Antibody side chains at the surface of Multiubiquitin

A methionine on a strand of Multiubiquitin lies where both chains of an antibody Fv meet this target, offering its side chain for nonpolar contact and its backbone for hydrogen bonding. Glutamates lie on either side of it along the strand, and a nearby helix adds a hydrophobic patch. The structures and outcomes described here are computed, so they are plausible estimates and not measurements.

Target sequence: MTEIASPHISTPRIMVLKVQPGTPPFRIVEIDGEMVCEATGITDVLQVAAVCGITVRDLDDPDVVRWVGGDKFTWLPH

Starting design: VH: EVQLVESGAEVKKPGSSVKVSCKASGGIFSYFVISWVRQAPGQGLEWMGRIAVILVTTRYAQKFQGRVTITADESTSTAYMELSSLRSEDTAVYYCARGKGISITPKWHYWGQGTTVTVSS VL: QSALTQPASVSGSLGQSVTISCTGTSSNIGGGNPVSWYQQHPGKAPNLMIYDTNRASGVSNRFSGSKSGNTASLTISGLQAEDEADYYCSSRDSDYNAVFGGGTKLTVL

Predicted complex (target, then binder):
Amino acid sequence: MTEIASPHISTPRIMVLKVQPGTPPFRIVEIDGEMVCEATGITDVLQVAAVCGITVRDLDDPDVVRWVGGDKFTWLPH
Amino acid sequence: EVQLVESGAEVKKPGSSVKVSCKASGGIFSYFVISWVRQAPGQGLEWMGRIAVILVTTRYAQKFQGRVTITADESTSTAYMELSSLRSEDTAVYYCARGKGISITPKWHYWGQGTTVTVSS
Amino acid sequence: QSALTQPASVSGSLGQSVTISCTGTSSNIGGGNPVSWYQQHPGKAPNLMIYDTNRASGVSNRFSGSKSGNTASLTISGLQAEDEADYYCSSRDSDYNAVFGGGTKLTVL
């Protein structure tokens, strides 16, 4: 049951960066550290994850997705 | 085996539009991020914009905002760049380019052969 | 005006080394964004040589890239006649647009 690689803490494969100005406003989605696309909502994040073969059972799971500068409901500039 | 094949050369009048195609092979087209880069005679490379086919999202360089439209047709694995209100300074070679992965990072392993567009009055 | 500044030209003799600089700002290279280098021979499409600090597949180990602060450098050692070309750096700006340098013509003497 032990799957321990060396002392690194697991990094989530999905990162959603802070809201950027745009028409409409957007957030960059990174997969494995690569910037993949501009998302405008949760549905876009789920679609990108699916295309990349990443199972997302819970968008609030920090082992799956890291949200930067706002939570999953933050899609407008402050 | 990866190829980006562009449409043929075009001669256009000022005020008209041009639509250049870029047929992509060698992968899953919905994963592609296709950029358009132009080069005027004797000048440097200039990024025009991109389409991430996965979400059909586009980004355009500010200089071309309002004149450029980038689209993709998944059924033919073809991206298009349309530039309207052409001027003589739009005379250039137009390239499509993409990377190996589904990344918007400007690292383009594959380039089309280029499409010469000449705008003359 | 190009977002990234390159010298207009550099030259070197066969067998020597040259370095081409690419200087940006905190909004692109200085923000930690990767830098790519392209070689372009006359009449040809650009060819990716370096992405960040890694050589593209099939590129000679005579080509190397480095980056520090706002500046990236392409170094070509053991210059050969076929290295004579235009070289462009590229990166990403804070608005997620791609940007290019103005290009450097390398002359091999």

Binder residues carry the prefix H: for the heavy chain or L: for the light chain, and target residues have no prefix. Numbering runs sequentially along each chain and follows no antibody convention.

In the starting design, CDR-H3 lies against the strand, with a backbone hydrogen bond between H:Ile104 and Met35 and with H:Ser103 and H:Lys107 engaging Glu34. CDR-H2 directs H:Arg50 and H:Arg59 at Glu38 and sets H:Ile54 and H:Leu55 against the helix, which CDR-H1 also reaches. CDR-L3 covers Met35 and its surroundings. Each variant is made from the best design so far and compared with it.

The first variant is H:p.Lys107Glu/L:p.Tyr96Arg. The original lysine forms a salt bridge with Glu34, and the tyrosine rests against Gln20, Phe26, Ile28 and Met35. The pair is predicted to be damaging. The binder can no longer be placed reliably on the target. Repulsion from Glu34 and a new charge on a largely nonpolar patch are both plausible causes, but their effects cannot be separated here.

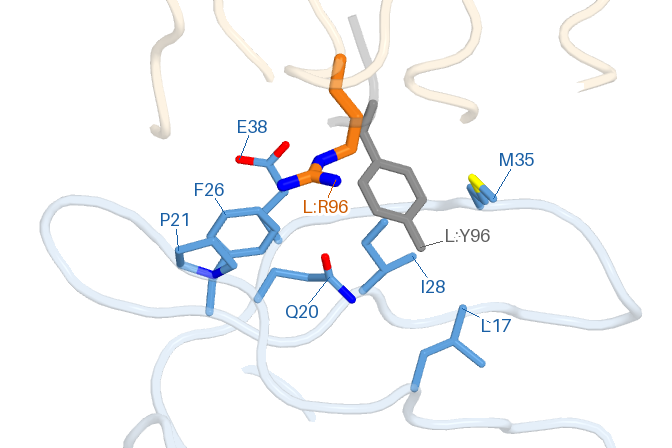
L:p.Tyr96Arg near Gln20, Phe26, Ile28 and Met35, with the old side chain gray, the new one orange and target residues blue. Here and below, any dashes link polar atoms that lie close in one sampled model; a bond that most other predictions lack is treated as absent in the text.

In CDR-H2, H:p.Arg59Ile replaces an arginine that pairs with Glu38 and leans on Phe26. The edit is expected to reduce affinity, and again no dependable bound arrangement emerges. A short, uncharged isoleucine presumably cannot stand in for a side chain that serves both an acid and an aromatic ring.

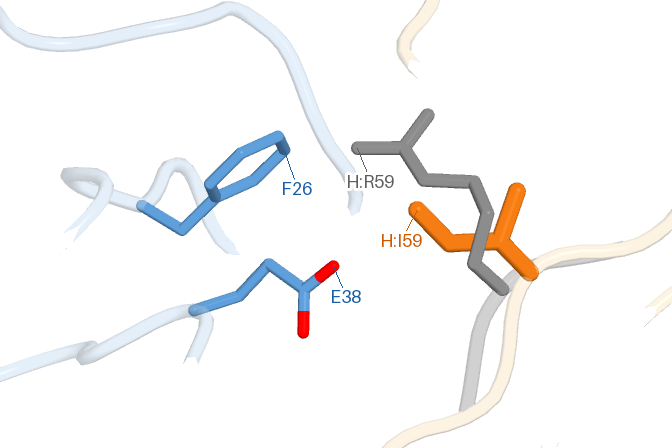
H:p.Arg59Ile with target Phe26 and Glu38.

H:p.Tyr31Pro alters CDR-H1, where the tyrosine touches Val51 of the helix and hydrogen bonds to its backbone. The change is predicted to be neutral and is not kept. Proline still touches Val51 without the hydrogen bond, while H:Ile54 gains contact with Cys37 and H:Ser103 fits more closely against Glu34. The bond appears to be dispensable, or else these adjustments offset its loss.

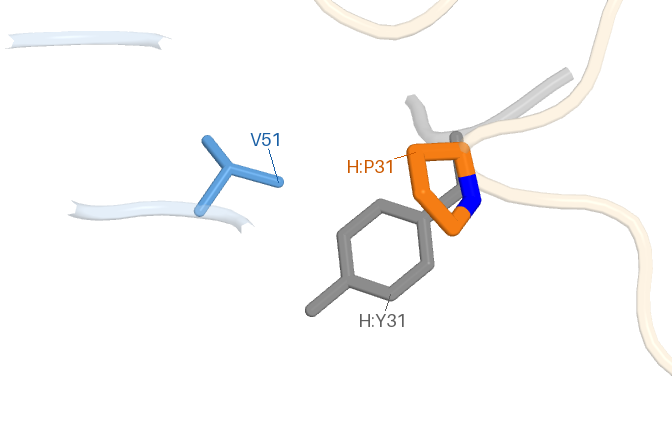
H:p.Tyr31Pro beside target Val51.

L:p.Tyr96Phe removes the hydroxyl from the CDR-L3 ring that covers Gln20, Phe26, Ile28 and Met35. It is predicted to be tolerated, with no gain, so the starting design stands. Phenylalanine retains these partners except Phe26, and H:Ser103 again settles against Glu34. The ring probably matters more than its hydroxyl.

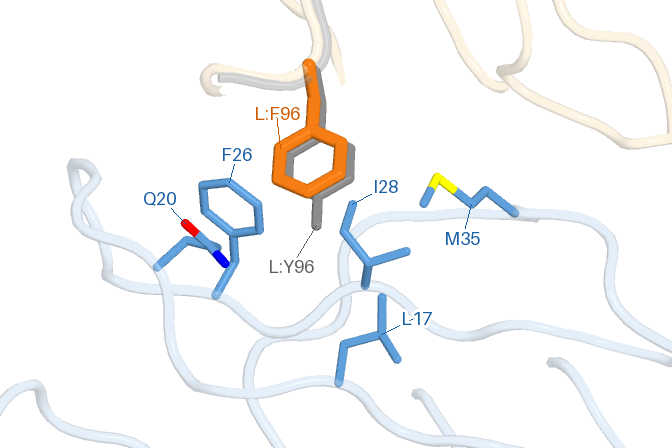
L:p.Tyr96Phe among target Gln20, Phe26, Ile28 and Met35.

H:p.Tyr31Lys/H:p.Lys107Arg changes both the tyrosine at Val51 and the lysine paired with Glu34. This variant is superior by the score and becomes the best design so far. H:Lys31 touches Val51 without the backbone bond, and H:Arg107 maintains the salt bridge. H:Thr57 gains a hydrogen bond to Glu38, H:Ile54 meets Cys37, and H:Ser103 presses on Glu34. The added polar contact may help, but neither edit can be credited alone.

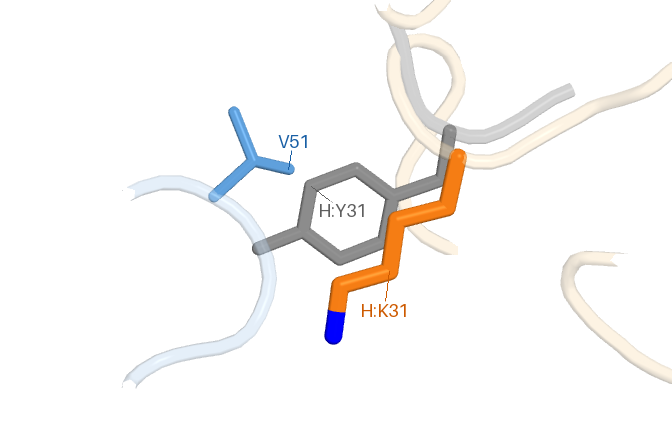
H:p.Tyr31Lys beside target Val51.

In CDR-H3, H:p.Ile102Met exchanges an isoleucine that contacts Val36. The edit is expected to enhance affinity and is carried forward. Methionine keeps Val36 and also reaches Cys52, suggesting that a longer, flexible side chain is better able to span the space between strand and helix.

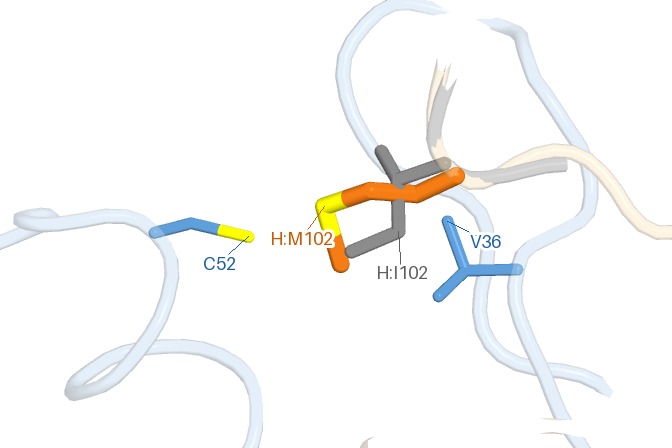
H:p.Ile102Met with target Val36 and Cys52.

At the adjacent position, H:p.Ser103Arg replaces the serine that lies against Glu34 and hydrogen bonds to it. The result is a predicted loss. The new arginine makes a salt bridge with Glu34, but H:Arg107 loses its own. The two arginines seem to compete for the carboxylate, so the new ion pair merely displaces an existing one.

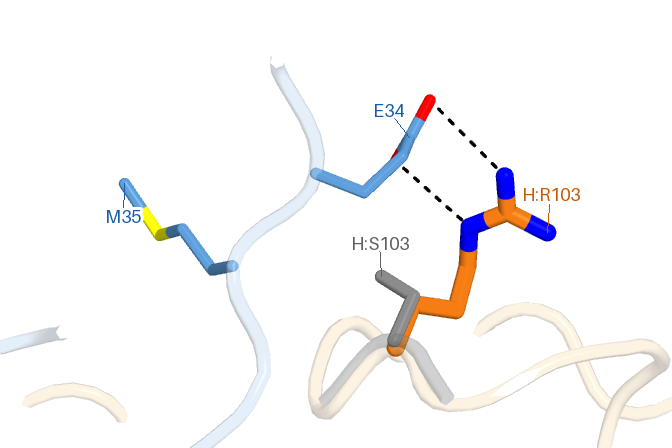
H:p.Ser103Arg with target Glu34 and Met35.

H:p.Arg50Asn substitutes a CDR-H2 arginine that is salt-bridged to Glu38, and is predicted to be deleterious. Asparagine finds no lasting partner on the target. The bond from H:Thr57 to Glu38 also disappears, as does a contact between H:Ile54 and Val36. The short amide probably lacks both the reach and the charge that Glu38 favors.

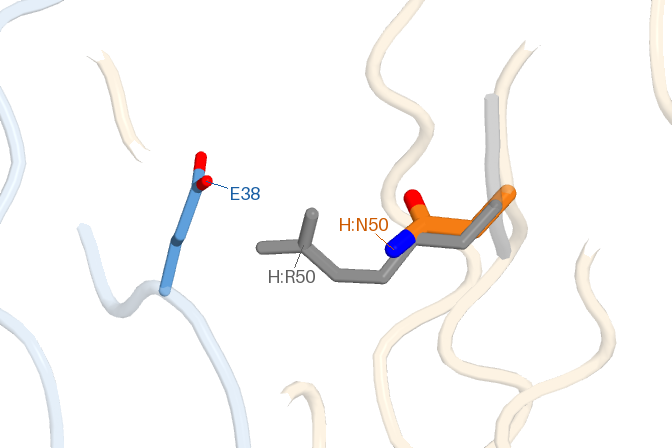
H:p.Arg50Asn near target Glu38.

H:p.Lys31Trp/H:p.Ser103Ile puts hydrophobic residues in place of the lysine on Val51 and the serine bonded to Glu34. The combination is inferior by the score. Both new side chains touch the same partners, but isoleucine cannot make the serine's hydrogen bond. H:Ile54 also parts from Val36 and Cys37, and H:Thr57 from Glu38. Loss of the hydroxyl would fit the earlier result at H:Ser103, although the bulky tryptophan may contribute.

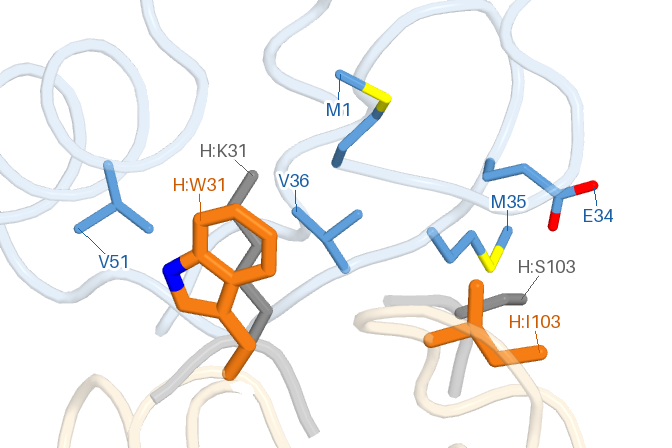
H:p.Lys31Trp/H:p.Ser103Ile with target Glu34, Met35, Val36 and Val51.

H:p.Ile54Val shortens a CDR-H2 residue that contacts Val36, Cys37, Val48 and Val51 and bonds through its backbone to Gln47. The edit is predicted to be advantageous and is retained. Valine gives up Val36 and keeps the rest. The contacts do not explain the gain, though a smaller side chain may fit this space with less strain.

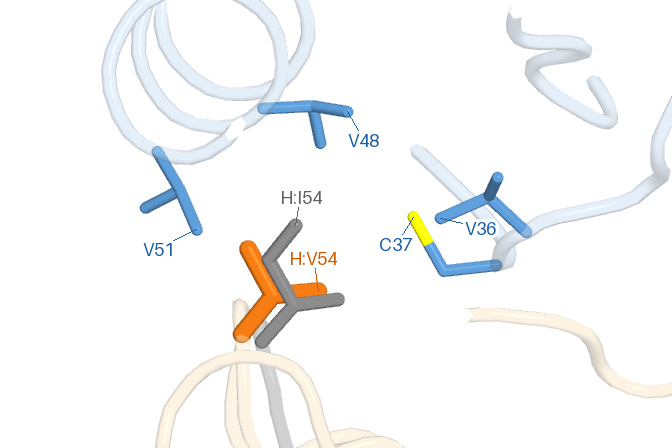
H:p.Ile54Val among target Val36, Cys37, Val48 and Val51.

H:p.Arg107Gln removes the charge from the CDR-H3 residue paired with Glu34. It is expected to reduce affinity. Glutamine makes no persistent contact with the target, and a hydrogen bond from H:Ser103 to the Met35 backbone is lost. Polarity alone seems a poor substitute for a long, positively charged side chain here.

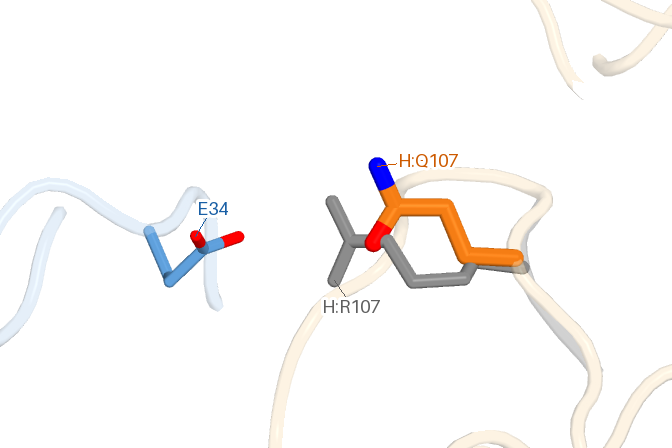
H:p.Arg107Gln near target Glu34.

With H:p.Met102Pro, the methionine spanning Val36 and Cys52 becomes a compact ring. This is predicted to be damaging. Proline reaches only Val36, and neighboring H:Ser103 loses its bond to the Met35 backbone. Short reach is a likely cause, as with the original isoleucine, and proline may also constrain the loop.

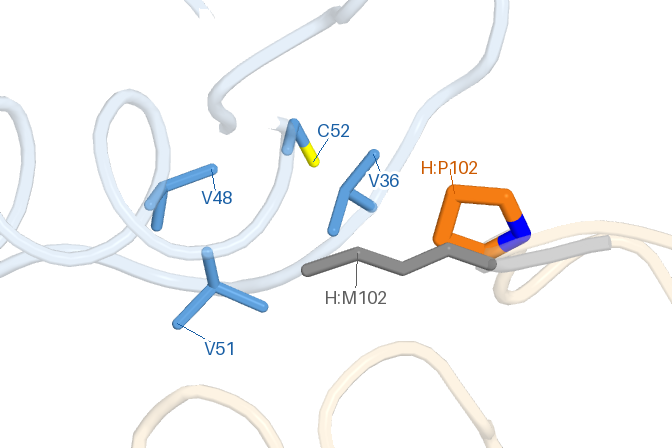
H:p.Met102Pro with target Val36, Val48, Val51 and Cys52.

H:p.Arg107Glu reverses the charge on the binder's side of the Glu34 salt bridge, this time with the light chain unchanged. The variant is inferior by the score. The new glutamate holds no stable contact with the target, as might be expected of one acid facing another. Together with the glutamine result, this points to a preference for positive charge.

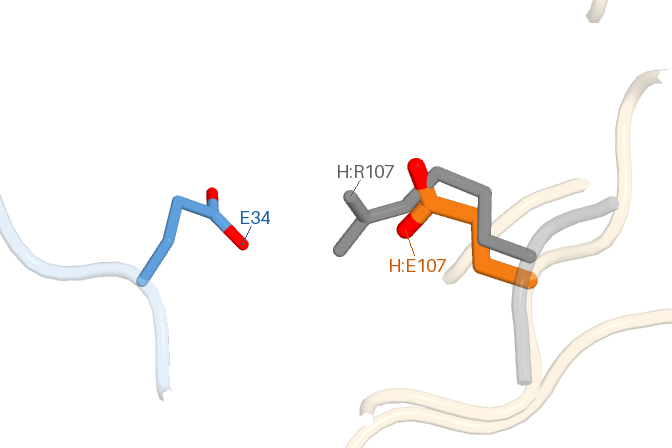
H:p.Arg107Glu near target Glu34.

H:p.Ala52Val enlarges a CDR-H2 alanine that sits against Cys37. It brings a predicted gain and joins the best design so far. Valine stays on Cys37 while the surrounding contacts shift. H:Met102 reaches Val48, H:Thr105 bonds to Glu34, and H:Lys31 moves from Val51 to Cys52, whereas H:Val54 loses Cys37 and its backbone bond to Gln47. The added bulk may act by reseating the loops, since the valine itself acquires no new partner.

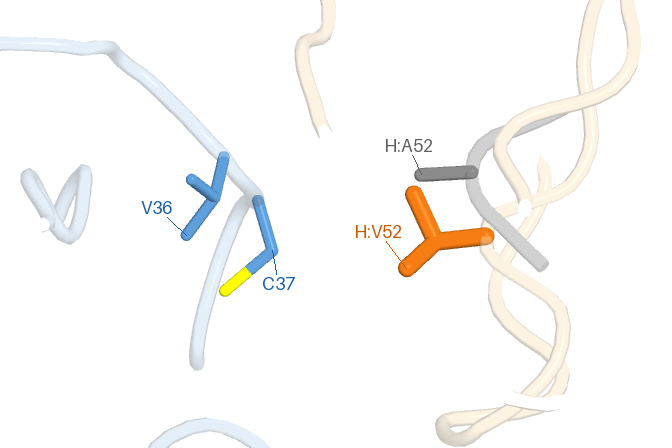
H:p.Ala52Val with target Val36 and Cys37.

In CDR-L3, L:p.Arg92Ile replaces an arginine lying against Met35. The edit is predicted to be neutral and is not adopted. Isoleucine preserves that contact, and H:Ile104 gains one with Val36. Unlike the arginines facing glutamates, this one probably contributes mainly surface for packing, which isoleucine can also supply.

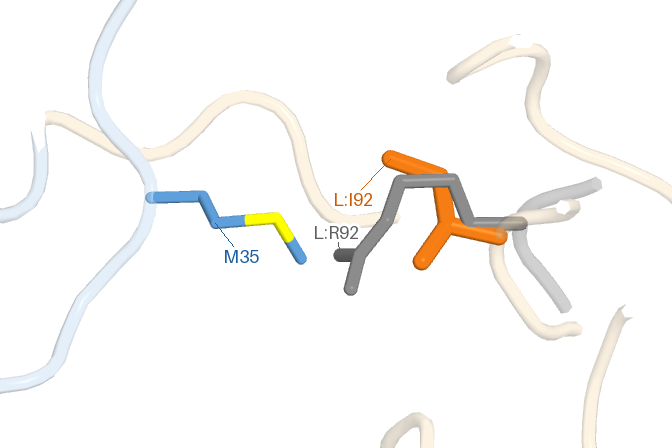
L:p.Arg92Ile beside target Met35.

H:p.Ser30Leu changes a CDR-H1 serine that only grazes Val51. The variant is about level by the score, and serine stays. Leucine is just as marginally engaged, while H:Lys31 shifts from Cys52 back to Val51. The position seems too peripheral for extra hydrophobic surface to count.

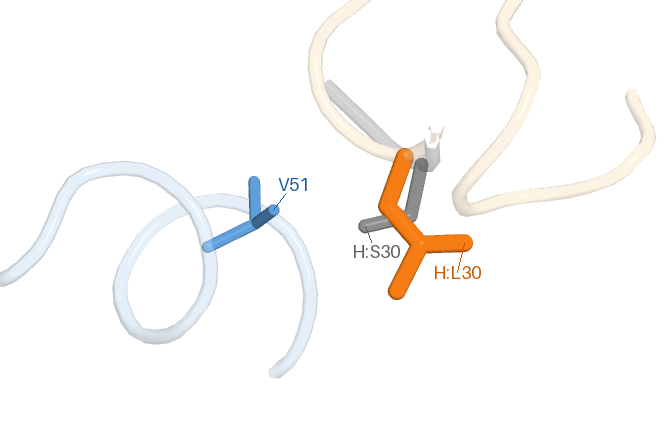
H:p.Ser30Leu near target Val51.

H:p.Arg107Lys restores the starting residue at the salt bridge with Glu34. It is predicted to be tolerated, with little change either way, and arginine remains in the design. Lysine forms the same bridge, so either cation appears to serve. This hints that the earlier paired gain owed more to H:Lys31, although the surrounding residues have since changed.

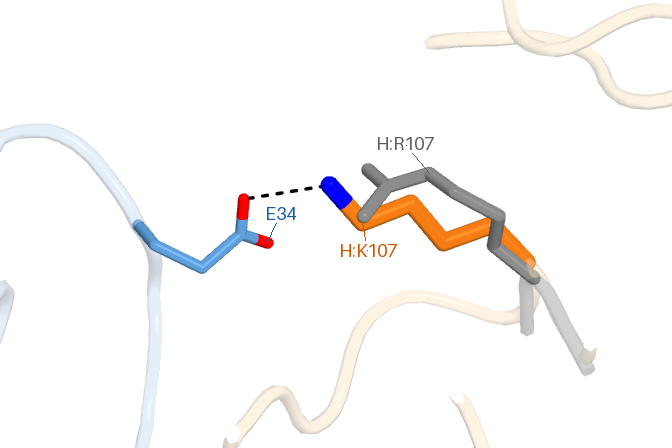
H:p.Arg107Lys near target Glu34.

H:p.Thr57Ile/H:p.Thr105Ile replaces a CDR-H2 threonine that now only brushes Glu38 and a CDR-H3 threonine that hydrogen bonds to Glu34. The pair is predicted to be deleterious. H:Ile57 makes glancing contact with Glu38 and Asp44, H:Ile105 trades the hydrogen bond for contact with Met35, and H:Lys31 moves from Cys52 to Val51. Removing hydroxyls beside acidic groups is a likely cost, but the share of each edit is unknown.

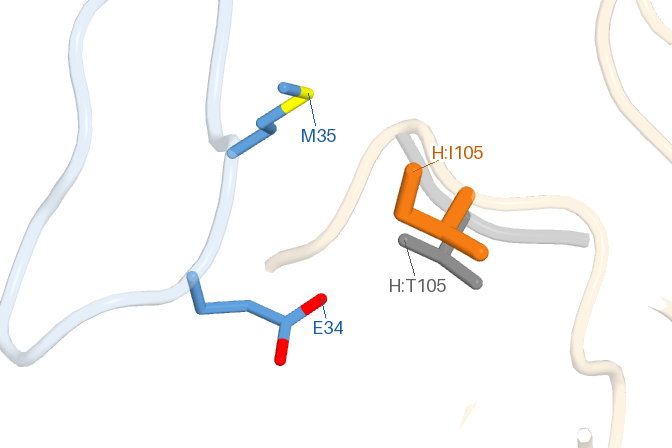
H:p.Thr105Ile with target Glu34 and Met35.

The best design overall carries H:p.Tyr31Lys/H:p.Ala52Val/H:p.Ile54Val/H:p.Ile102Met/H:p.Lys107Arg. It is far superior to the starting design by the score, and its interface is predicted with confidence.

Final design: VH: EVQLVESGAEVKKPGSSVKVSCKASGGIFSKFVISWVRQAPGQGLEWMGRIVVVLVTTRYAQKFQGRVTITADESTSTAYMELSSLRSEDTAVYYCARGKGMSITPRWHYWGQGTTVTVSS VL: QSALTQPASVSGSLGQSVTISCTGTSSNIGGGNPVSWYQQHPGKAPNLMIYDTNRASGVSNRFSGSKSGNTASLTISGLQAEDEADYYCSSRDSDYNAVFGGGTKLTVL

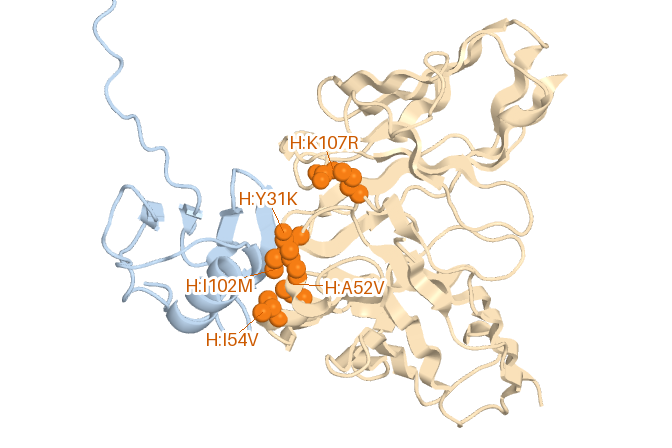
The whole final complex, with the target pale blue, the binder pale orange and the side chains that differ from the start as orange spheres.

Against this target, the predictions favor a binder that meets both strand glutamates with positive charge: H:Arg50 and H:Arg59 at Glu38, and arginine or lysine at H:107 for Glu34. Small hydrogen bond donors, H:Ser103 and H:Thr105, appear to suit the remaining space around Glu34. Met35 is held by H:Ile104, by an aromatic ring at L:96, and by arginine or isoleucine at L:92.

On the nonpolar surface of the strand and helix, they favor hydrophobic side chains of the proper size: valine over alanine at H:52, valine over isoleucine at H:54, and flexible methionine at H:102. H:Leu55 also lies against the helix, though neither it nor H:Ile104 is varied. H:30 and H:31 appear more permissive. The changes to avoid, by these predictions, are removing or reversing the charges that face the glutamates, adding a competing arginine at H:103, replacing the hydroxyls near the acids with hydrocarbon, and placing proline at H:102.